# Substitutions in a nanobody against an HPt domain-containing protein

The target was an HPt domain-containing protein from Polaribacter reichenbachii.

Target sequence: MCRGNKESILKMVEVFIDQIPKFINELNTAFSDNDLLKIKNEVHKIKPTVHFFGAFKLKEQLLVIDGKTVNELGEIDLKHIIKNINFYASEVINELKTDYKIN

Starting nanobody: QVQLVESGGGLVQAGGSLRLSCAASGYTFNIILIGWYRQAPGKERELVAGILTFSGATYYADSVKGRFTISRDNAKNTVYLQMNSLKPEDTAVYYCAALRRGGRLSLYWGQGTQVTVSS

In silico complex, binder last:
């Protein structure tokens, strides 16, 4: 009864990677709004998912944010960190699309 | 290694509702997405709804948007599919499926539960 497992896996992978742009959009909006609490909450929400597919560079940037209080976030170069998150998220999407041949 | 047990299927009149349950057991800690597939006779299996285990973000096929709702009870390792406004074309065997990441991605299936929607 496991016919079509590869195609079923591909569909679920597509659902999974579709969430990365949604996270990025929410994060960028929160940064534009200067909503530091929302930035921290969005990072906390996605961190476990990023861990599971081994996006080491993306994870490192998220941990910088996750490891700081809201007050401490106001004291760091948050713009640079957000820029890095955008870049590495795009790389994760491309790697998964390549690995699973998704157009 | 992952066992998925569906329940809640049955016969219902068009316009009615059913709630499917999928209980997961075994090596569940690396499940990243749980969802519901359905397969009507002579058709290919299609993903109708899914939920990410860590964020709660959901997916719905266009044919069920607004009528079906997927949800998860973290304490019970159970995923639900609330199916409202059922139509005869929703008649299918519904399968719970879990996408698990160990060293590679693996997809696990339940045995299926029949949903029949009469006119």
């Amino acid at each position: 009864m496991c016919r079509g497992n590869k195609e079923s896996i591909l569909k679920m992978v597509e659902v999974f990677i579709d969430q990365i742009p949604k996270f990025i959009n929410e994060l960028n909006t929160a940064f534009s709004d200067n909503d530091l609490l929302k930035i921290k909450n969005e990072v906390h929400k996605i961190k476990p998912t990023v861990h599971f597919f081994g996006a080491f560079k993306l994870k490192e940037q998220l941990l910088v944010i996750d490891g700081k209080t809201v007050n401490e976030l106001g004291e760091i170069d948050l713009k640079h960190i957000i820029k890095n998150i955008n870049f590495y998220a795009s790389e994760v999407i491309n790697e998964l699309k390549t690995d699973y041949k998704i157009n | 290694q992952v066992q998925l047990v569906e329940s809640g299927g049955g016969l219902v009149q068009a316009g009615g509702s059913l709630r499917l349950s999928c209980a997961a057991s075994g090596y569940t800690f690396n499940i990243i997405l749980i969802g519901w597939y359905r397969q009507a006779p002579g058709k290919e299996r299609e993903l109708v709804a899914g939920i990410l285990t860590f964020s709660g973000a959901t997916y719905y096929a266009d044919s069920v948007k607004g009528r079906f709702t997927i949800s998860r009870d973290n304490a019970k390792n159970t995923v639900y599919l609330q199916m409202n406004s059922l139509k005869p074309e929703d008649t299918a065997v519904y399968y719970c499926a879990a996408l698990r990441r160990g060293g590679r991605l693996s997809l696990y299936w339940g045995q299926g539960t029949q949903v029949t929607v009469s006119s």

All structures and changes in binding described here were computed predictions, and none was checked by experiment.

## 1. N30M and L33S

The first variant combined N30M and L33S in the nanobody's CDR1 loop and came out behind the starting design in the prediction. Neither molecule could be placed reliably on the target, so no contact explained the difference. The starting design remained the parent.

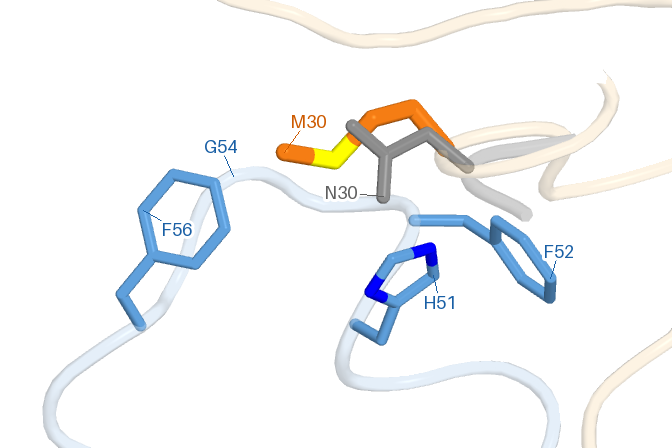
N30M near target H51, F52 and F56, with the old binder laid onto the new pose, the old side chain gray, the new one orange and target residues blue. Each close-up shows one of several predicted models, with close polar atoms joined by dashes; a bond that most other predictions lack is treated as absent in the text.

## 2. N30A and L33R

With N30A and L33R at the same positions, the nanobody was less likely to bind, by the model, and its placement stayed uncertain. Both discarded pairs had replaced hydrophobic L33 with something polar or charged, but the substitutions at N30 could also have been responsible.

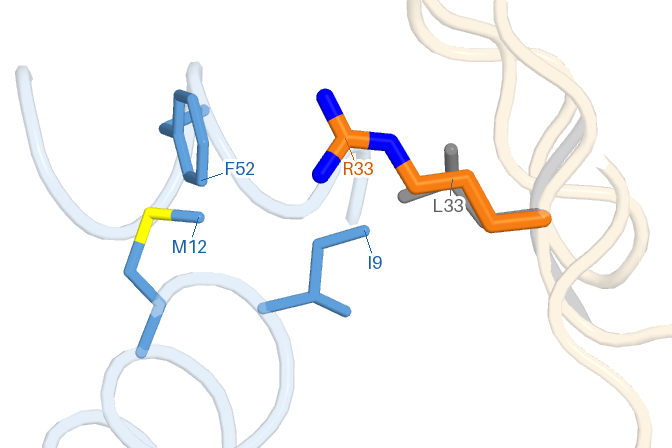
L33R near target I9, M12 and F52, with the old binder overlaid on the new pose.

## 3. Y59M

Y59M exchanged an aromatic ring in CDR2 for a flexible chain and fell behind the parent in the prediction. With no dependable structure of the complex, the cause was unclear. Tyrosine stayed.

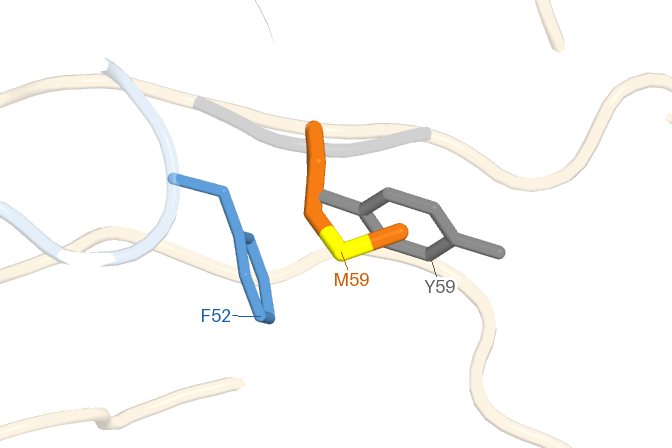
Y59M beside target F52, with the old binder superimposed on the new pose.

## 4. L107I

In CDR3, L107I left the predicted likelihood of binding about the same. Isoleucine preserves leucine's size and hydrophobicity, which may explain the tolerance, although the pose remained unresolved. The parent was retained.

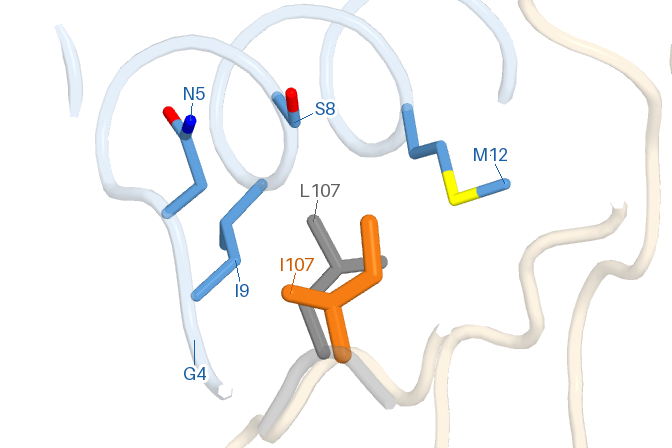
L107I with target N5, S8, I9 and M12.

## 5. L107A

Trimming the same side chain with L107A made binding less likely, by the model, and was not carried forward. Lost hydrophobic surface was a plausible cause, but there were no trustworthy contacts to confirm it.

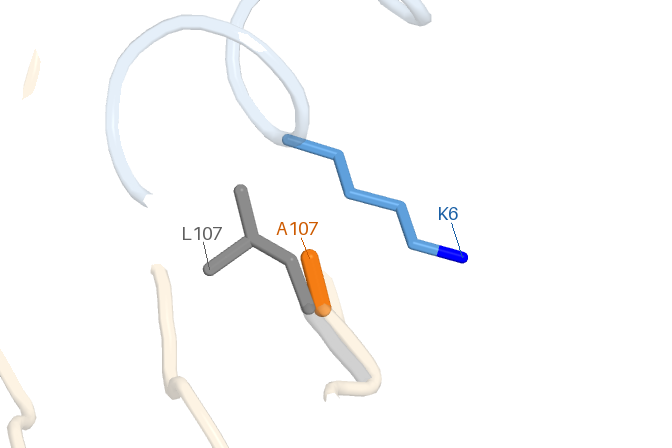
L107A near target K6, with the old binder laid onto the new pose.

## 6. I34L and L105D

I34L in CDR1 and L105D in CDR3 together came out behind in the prediction and were dropped. Introducing a charge was the larger chemical change, but without a settled pose or separate variants, neither substitution could be blamed.

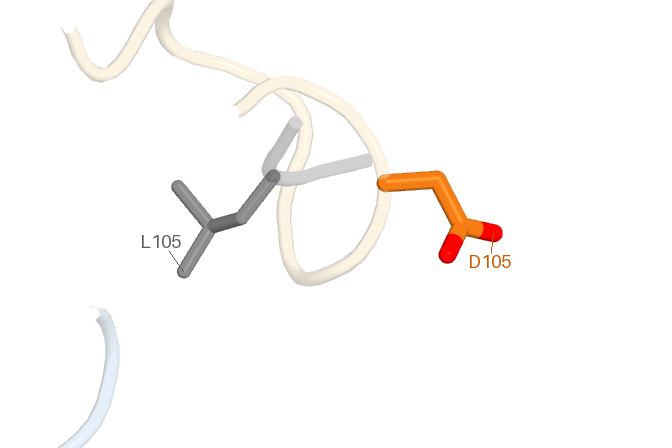
L105D, with the old binder overlaid on the new pose and no target residue close enough to draw.

## 7. L107D

The L107D variant was less likely to bind than the parent, by the model, and again lacked a reliable placement. Alongside the alanine and isoleucine results, this suggested that nanobody position 107 favored a sizeable nonpolar side chain. Leucine stayed.

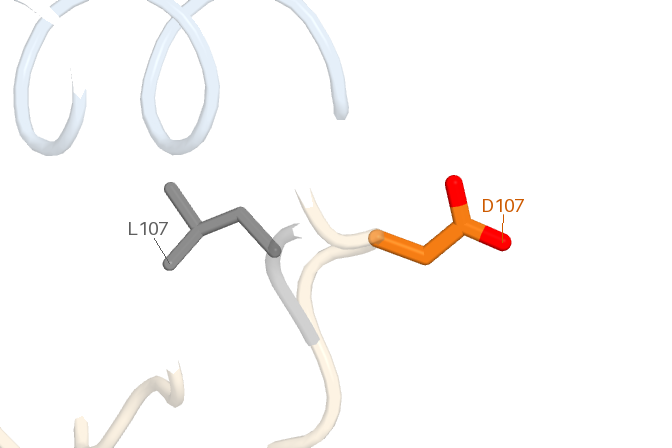
L107D, with the old binder superimposed on the new pose and no target residue within drawing range.

## 8. F29V and S55M

Combining F29V in CDR1 with S55M in CDR2 put the variant ahead in the prediction. The nanobody now adopted a credible pose, in which its M55 rested against target I46 while its V29 made no consistent contact.

Methionine is longer and more hydrophobic than serine, so it may have reached a helix surface that serine could not. An indirect contribution from F29V remained possible. Both substitutions entered the new parent.

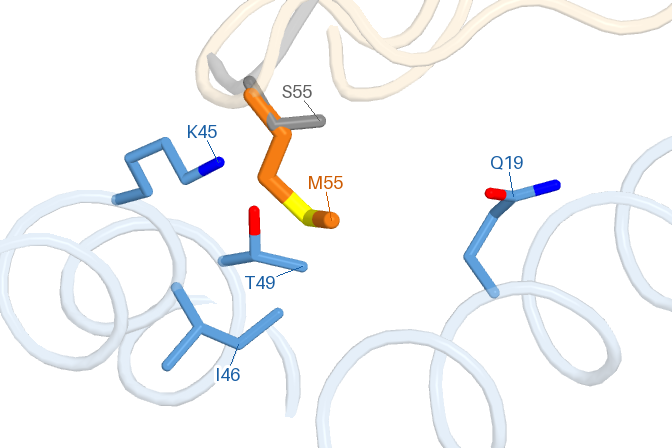
S55M among target Q19, K45, I46 and T49.

## 9. L107V

L107V in CDR3 came out far behind the new parent in the prediction. The leucine had lain against target S8, I9 and M12, whereas the valine variant had no well-defined pose. Valine is hydrophobic but one carbon smaller, so reach probably mattered, consistent with the earlier tolerance of isoleucine. Leucine was kept.

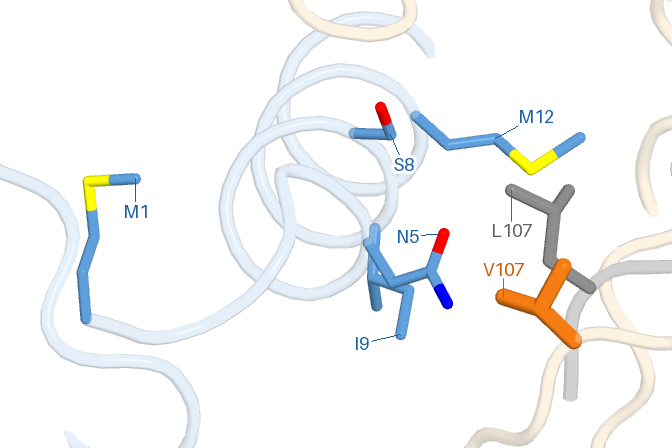
L107V with target N5, S8, I9 and M12.

## 10. I32L and L105Q

By the model, I32L in CDR1 with L105Q in CDR3 made the nanobody less likely to bind. In the parent, I32 had touched target F52 and F53, and L105 had touched target I9 and Y100. The variant could not be positioned with confidence and was discarded.

Polar glutamine may have suited that hydrophobic surface poorly, as aspartate might have earlier. Altered branching at position 32 could equally have disturbed the fit against the target's rings.

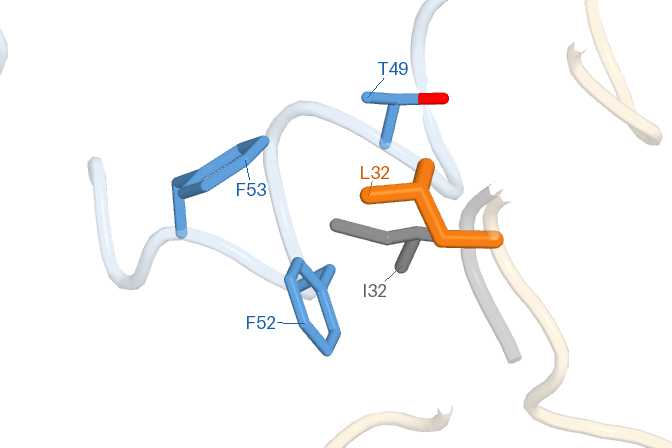
I32L beside target T49, F52 and F53.

## 11. L33I and L105I

Two leucine-to-isoleucine substitutions, L33I in CDR1 and L105I in CDR3, came out far ahead in the prediction. Nanobody residue 33 kept target M12 but gave up V15, while residue 105 moved from target I9 and Y100 to F53.

Elsewhere, nanobody I32 gained target T49, L52 gained target V15 and M55 gained target F16, although R101 lost target F53. Isoleucine branches closer to the backbone than leucine, so the benefit probably came from shape, with neighboring side chains seated better. Neither substitution was isolated, and the pair became part of the parent.

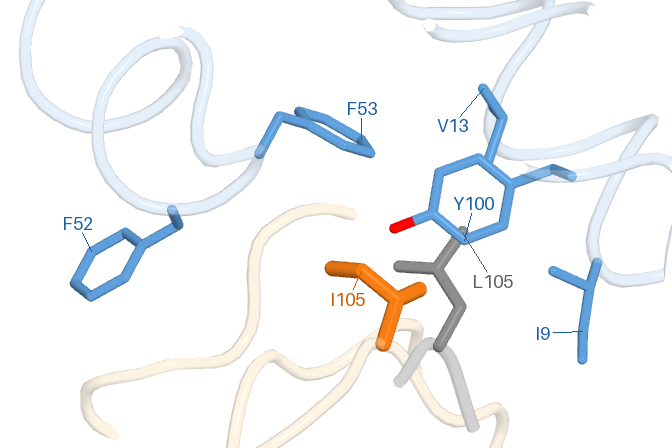
L105I among target I9, V13, F52, F53 and Y100.

## 12. L99P

The CDR3 substitution L99P made binding more likely, by the model. Leucine had contacted target I9, M12 and F53; proline sat against I9 and F52, and the pose shifted.

Nanobody L52 and Y59 picked up target M12 as framework Y37 lost it. Nanobody I32 traded target F53 for P48, and N30 left target F52. Proline restricts the backbone and may have held CDR3 in a shape that favored this arrangement. This variant became the parent.

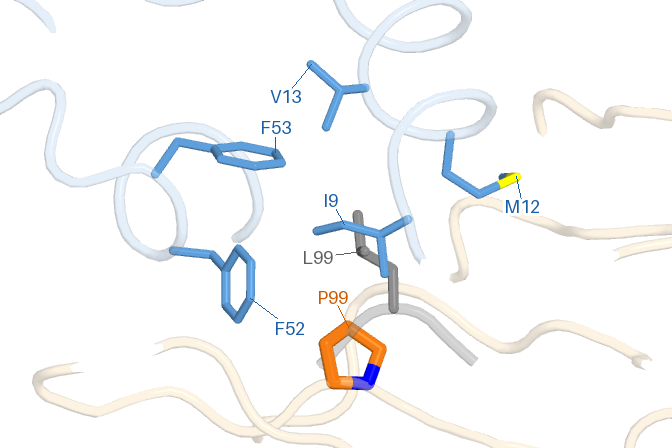
L99P with target I9, M12, F52 and F53.

## 13. A57L and S106V

A57L in CDR2 and S106V in CDR3 left the variant far behind in the prediction. Alanine had touched target Q19, and leucine reached V15 as well. Serine had only grazed target N5, and valine found no lasting partner.

Nanobody I33 gained target F52 and Y37 gained a hydrogen bond to target S8, but L47 and Y59 lost target M12, and L107 lost target S8. The added bulk may have displaced more useful packing. Neither substitution was kept.

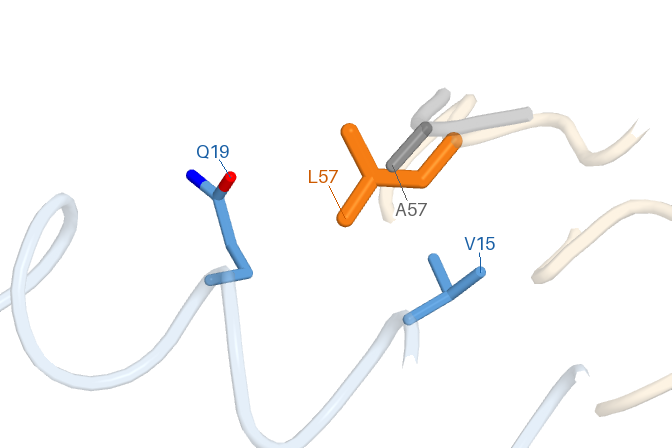
A57L beside target V15 and Q19.

## 14. I32P

With I32P in CDR1, the nanobody was less likely to bind, by the model. Proline kept the contact with target F52 but exchanged P48 for T49.

Nanobody I33 gained target F53, and Y37 and L47 made new contacts with target S8. However, L47 and Y59 lost target M12, and M55 lost target T49. Constraining this loop apparently disturbed packing beyond the substituted site, and isoleucine was retained.

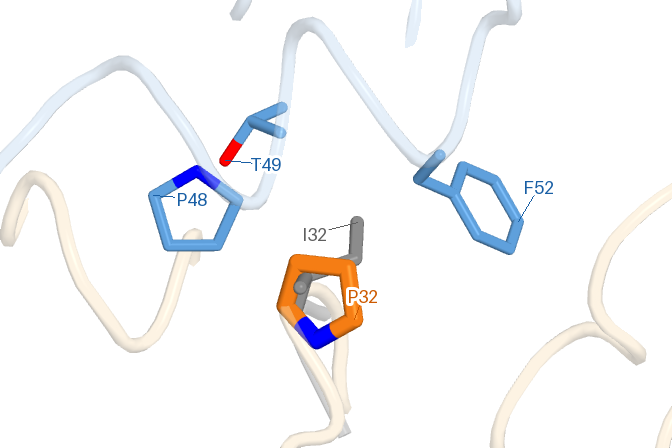
I32P with target P48, T49 and F52.

## 15. I32P and M55S

Pairing I32P with M55S, a return to the original CDR2 serine, came out far behind the parent in the prediction. Methionine had spanned target F16, Q19, I46 and T49, whereas serine offered only a hydrogen bond to Q19. Proline touched target P48, T49 and F52.

The pose shifted: nanobody F54 moved from target P48 to F16, Q19 and K45, while Y59 lost target M12 and P99 lost target I9. This rejected pair cost more than I32P alone, suggesting that a hydrogen bond could not replace methionine's broad packing.

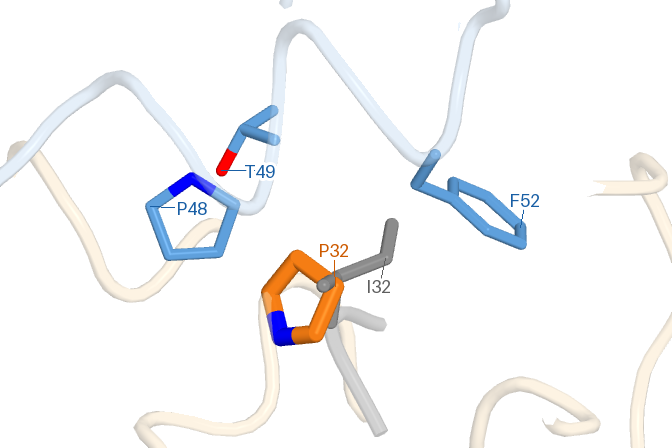
I32P in this variant, near target P48, T49 and F52.

## 16. F54V and Y59W

Together, the CDR2 substitutions F54V and Y59W lowered the modelled likelihood of binding. Valine preserved phenylalanine's contact with target P48. Tryptophan kept target K11 but met V15 in place of M12.

Nanobody L47 also lost target M12 while gaining S8, and I105 lost target I9. The larger ring may have fitted poorly, or the smaller valine may have covered too little surface. The parent was unchanged.

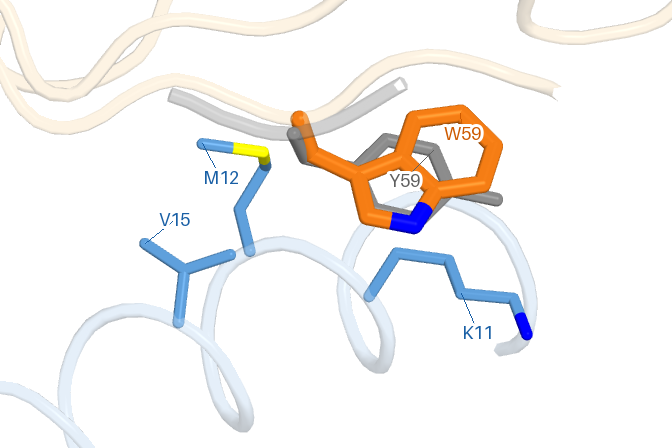
Y59W beside target K11, M12 and V15.

## 17. L52Q and M55Y

A variant carrying L52Q and M55Y in CDR2 was far less likely to bind, by the model. In the parent, L52 had covered target M12, V15 and F16, and M55 had covered target F16, Q19, I46 and T49. No reliable pose survived the substitutions. A polar amide on a hydrophobic patch, a rigid ring replacing a flexible chain, or both could have been responsible.

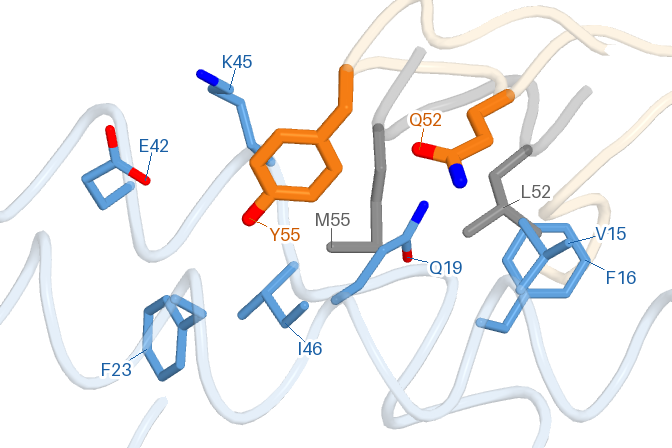
M55Y and L52Q with target V15, F16, Q19, K45 and I46.

## What the predictions favor for this target

The best design was variant 12, carrying F29V, L33I, S55M, L99P and L105I. It came out far ahead of the starting nanobody in the prediction, with a confidently modelled interface.

Final nanobody: QVQLVESGGGLVQAGGSLRLSCAASGYTVNIIIIGWYRQAPGKERELVAGILTFMGATYYADSVKGRFTISRDNAKNTVYLQMNSLKPEDTAVYYCAAPRRGGRISLYWGQGTQVTVSS

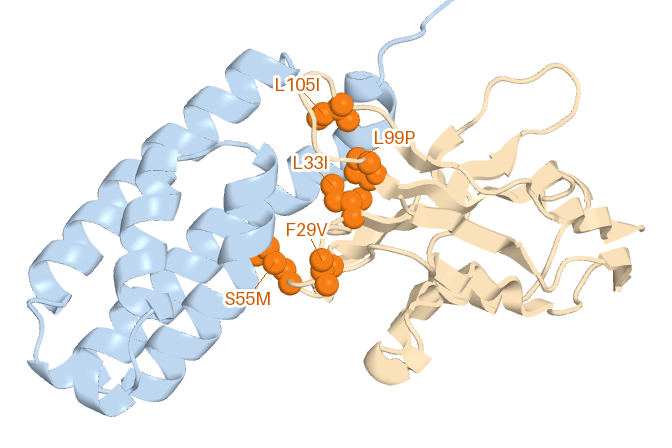
The final complex, with the target pale blue, the nanobody pale orange and side chains that differ from the start as orange spheres.

The predictions favored closely fitted nonpolar side chains against the target's helices. In CDR2, that meant leucine at 52 against target M12, V15 and F16, and a long, flexible methionine at 55 reaching from target F16 to I46. Nanobody I33, L47 and aromatic Y59 also gathered around target M12, where several losing variants gave up contact.

Nanobody I32, P99, R101 and I105 surrounded target F52, with isoleucine favored at 32 and proline at 99. Position 107, beside target N5 and S8, favored a leucine-sized hydrophobic residue. Hydrogen bonds joined nanobody Y37 to the backbone of target S8, and the backbone of nanobody I105 to target N5.

The predictions argued against shortening nanobody residues 55 or 107, placing proline at 32, or replacing Y59 with methionine. With less certainty, because the substitutions came in pairs, they also disfavored polar or charged residues at 33, 52 and 105, and extra bulk at 55, 57 and 59.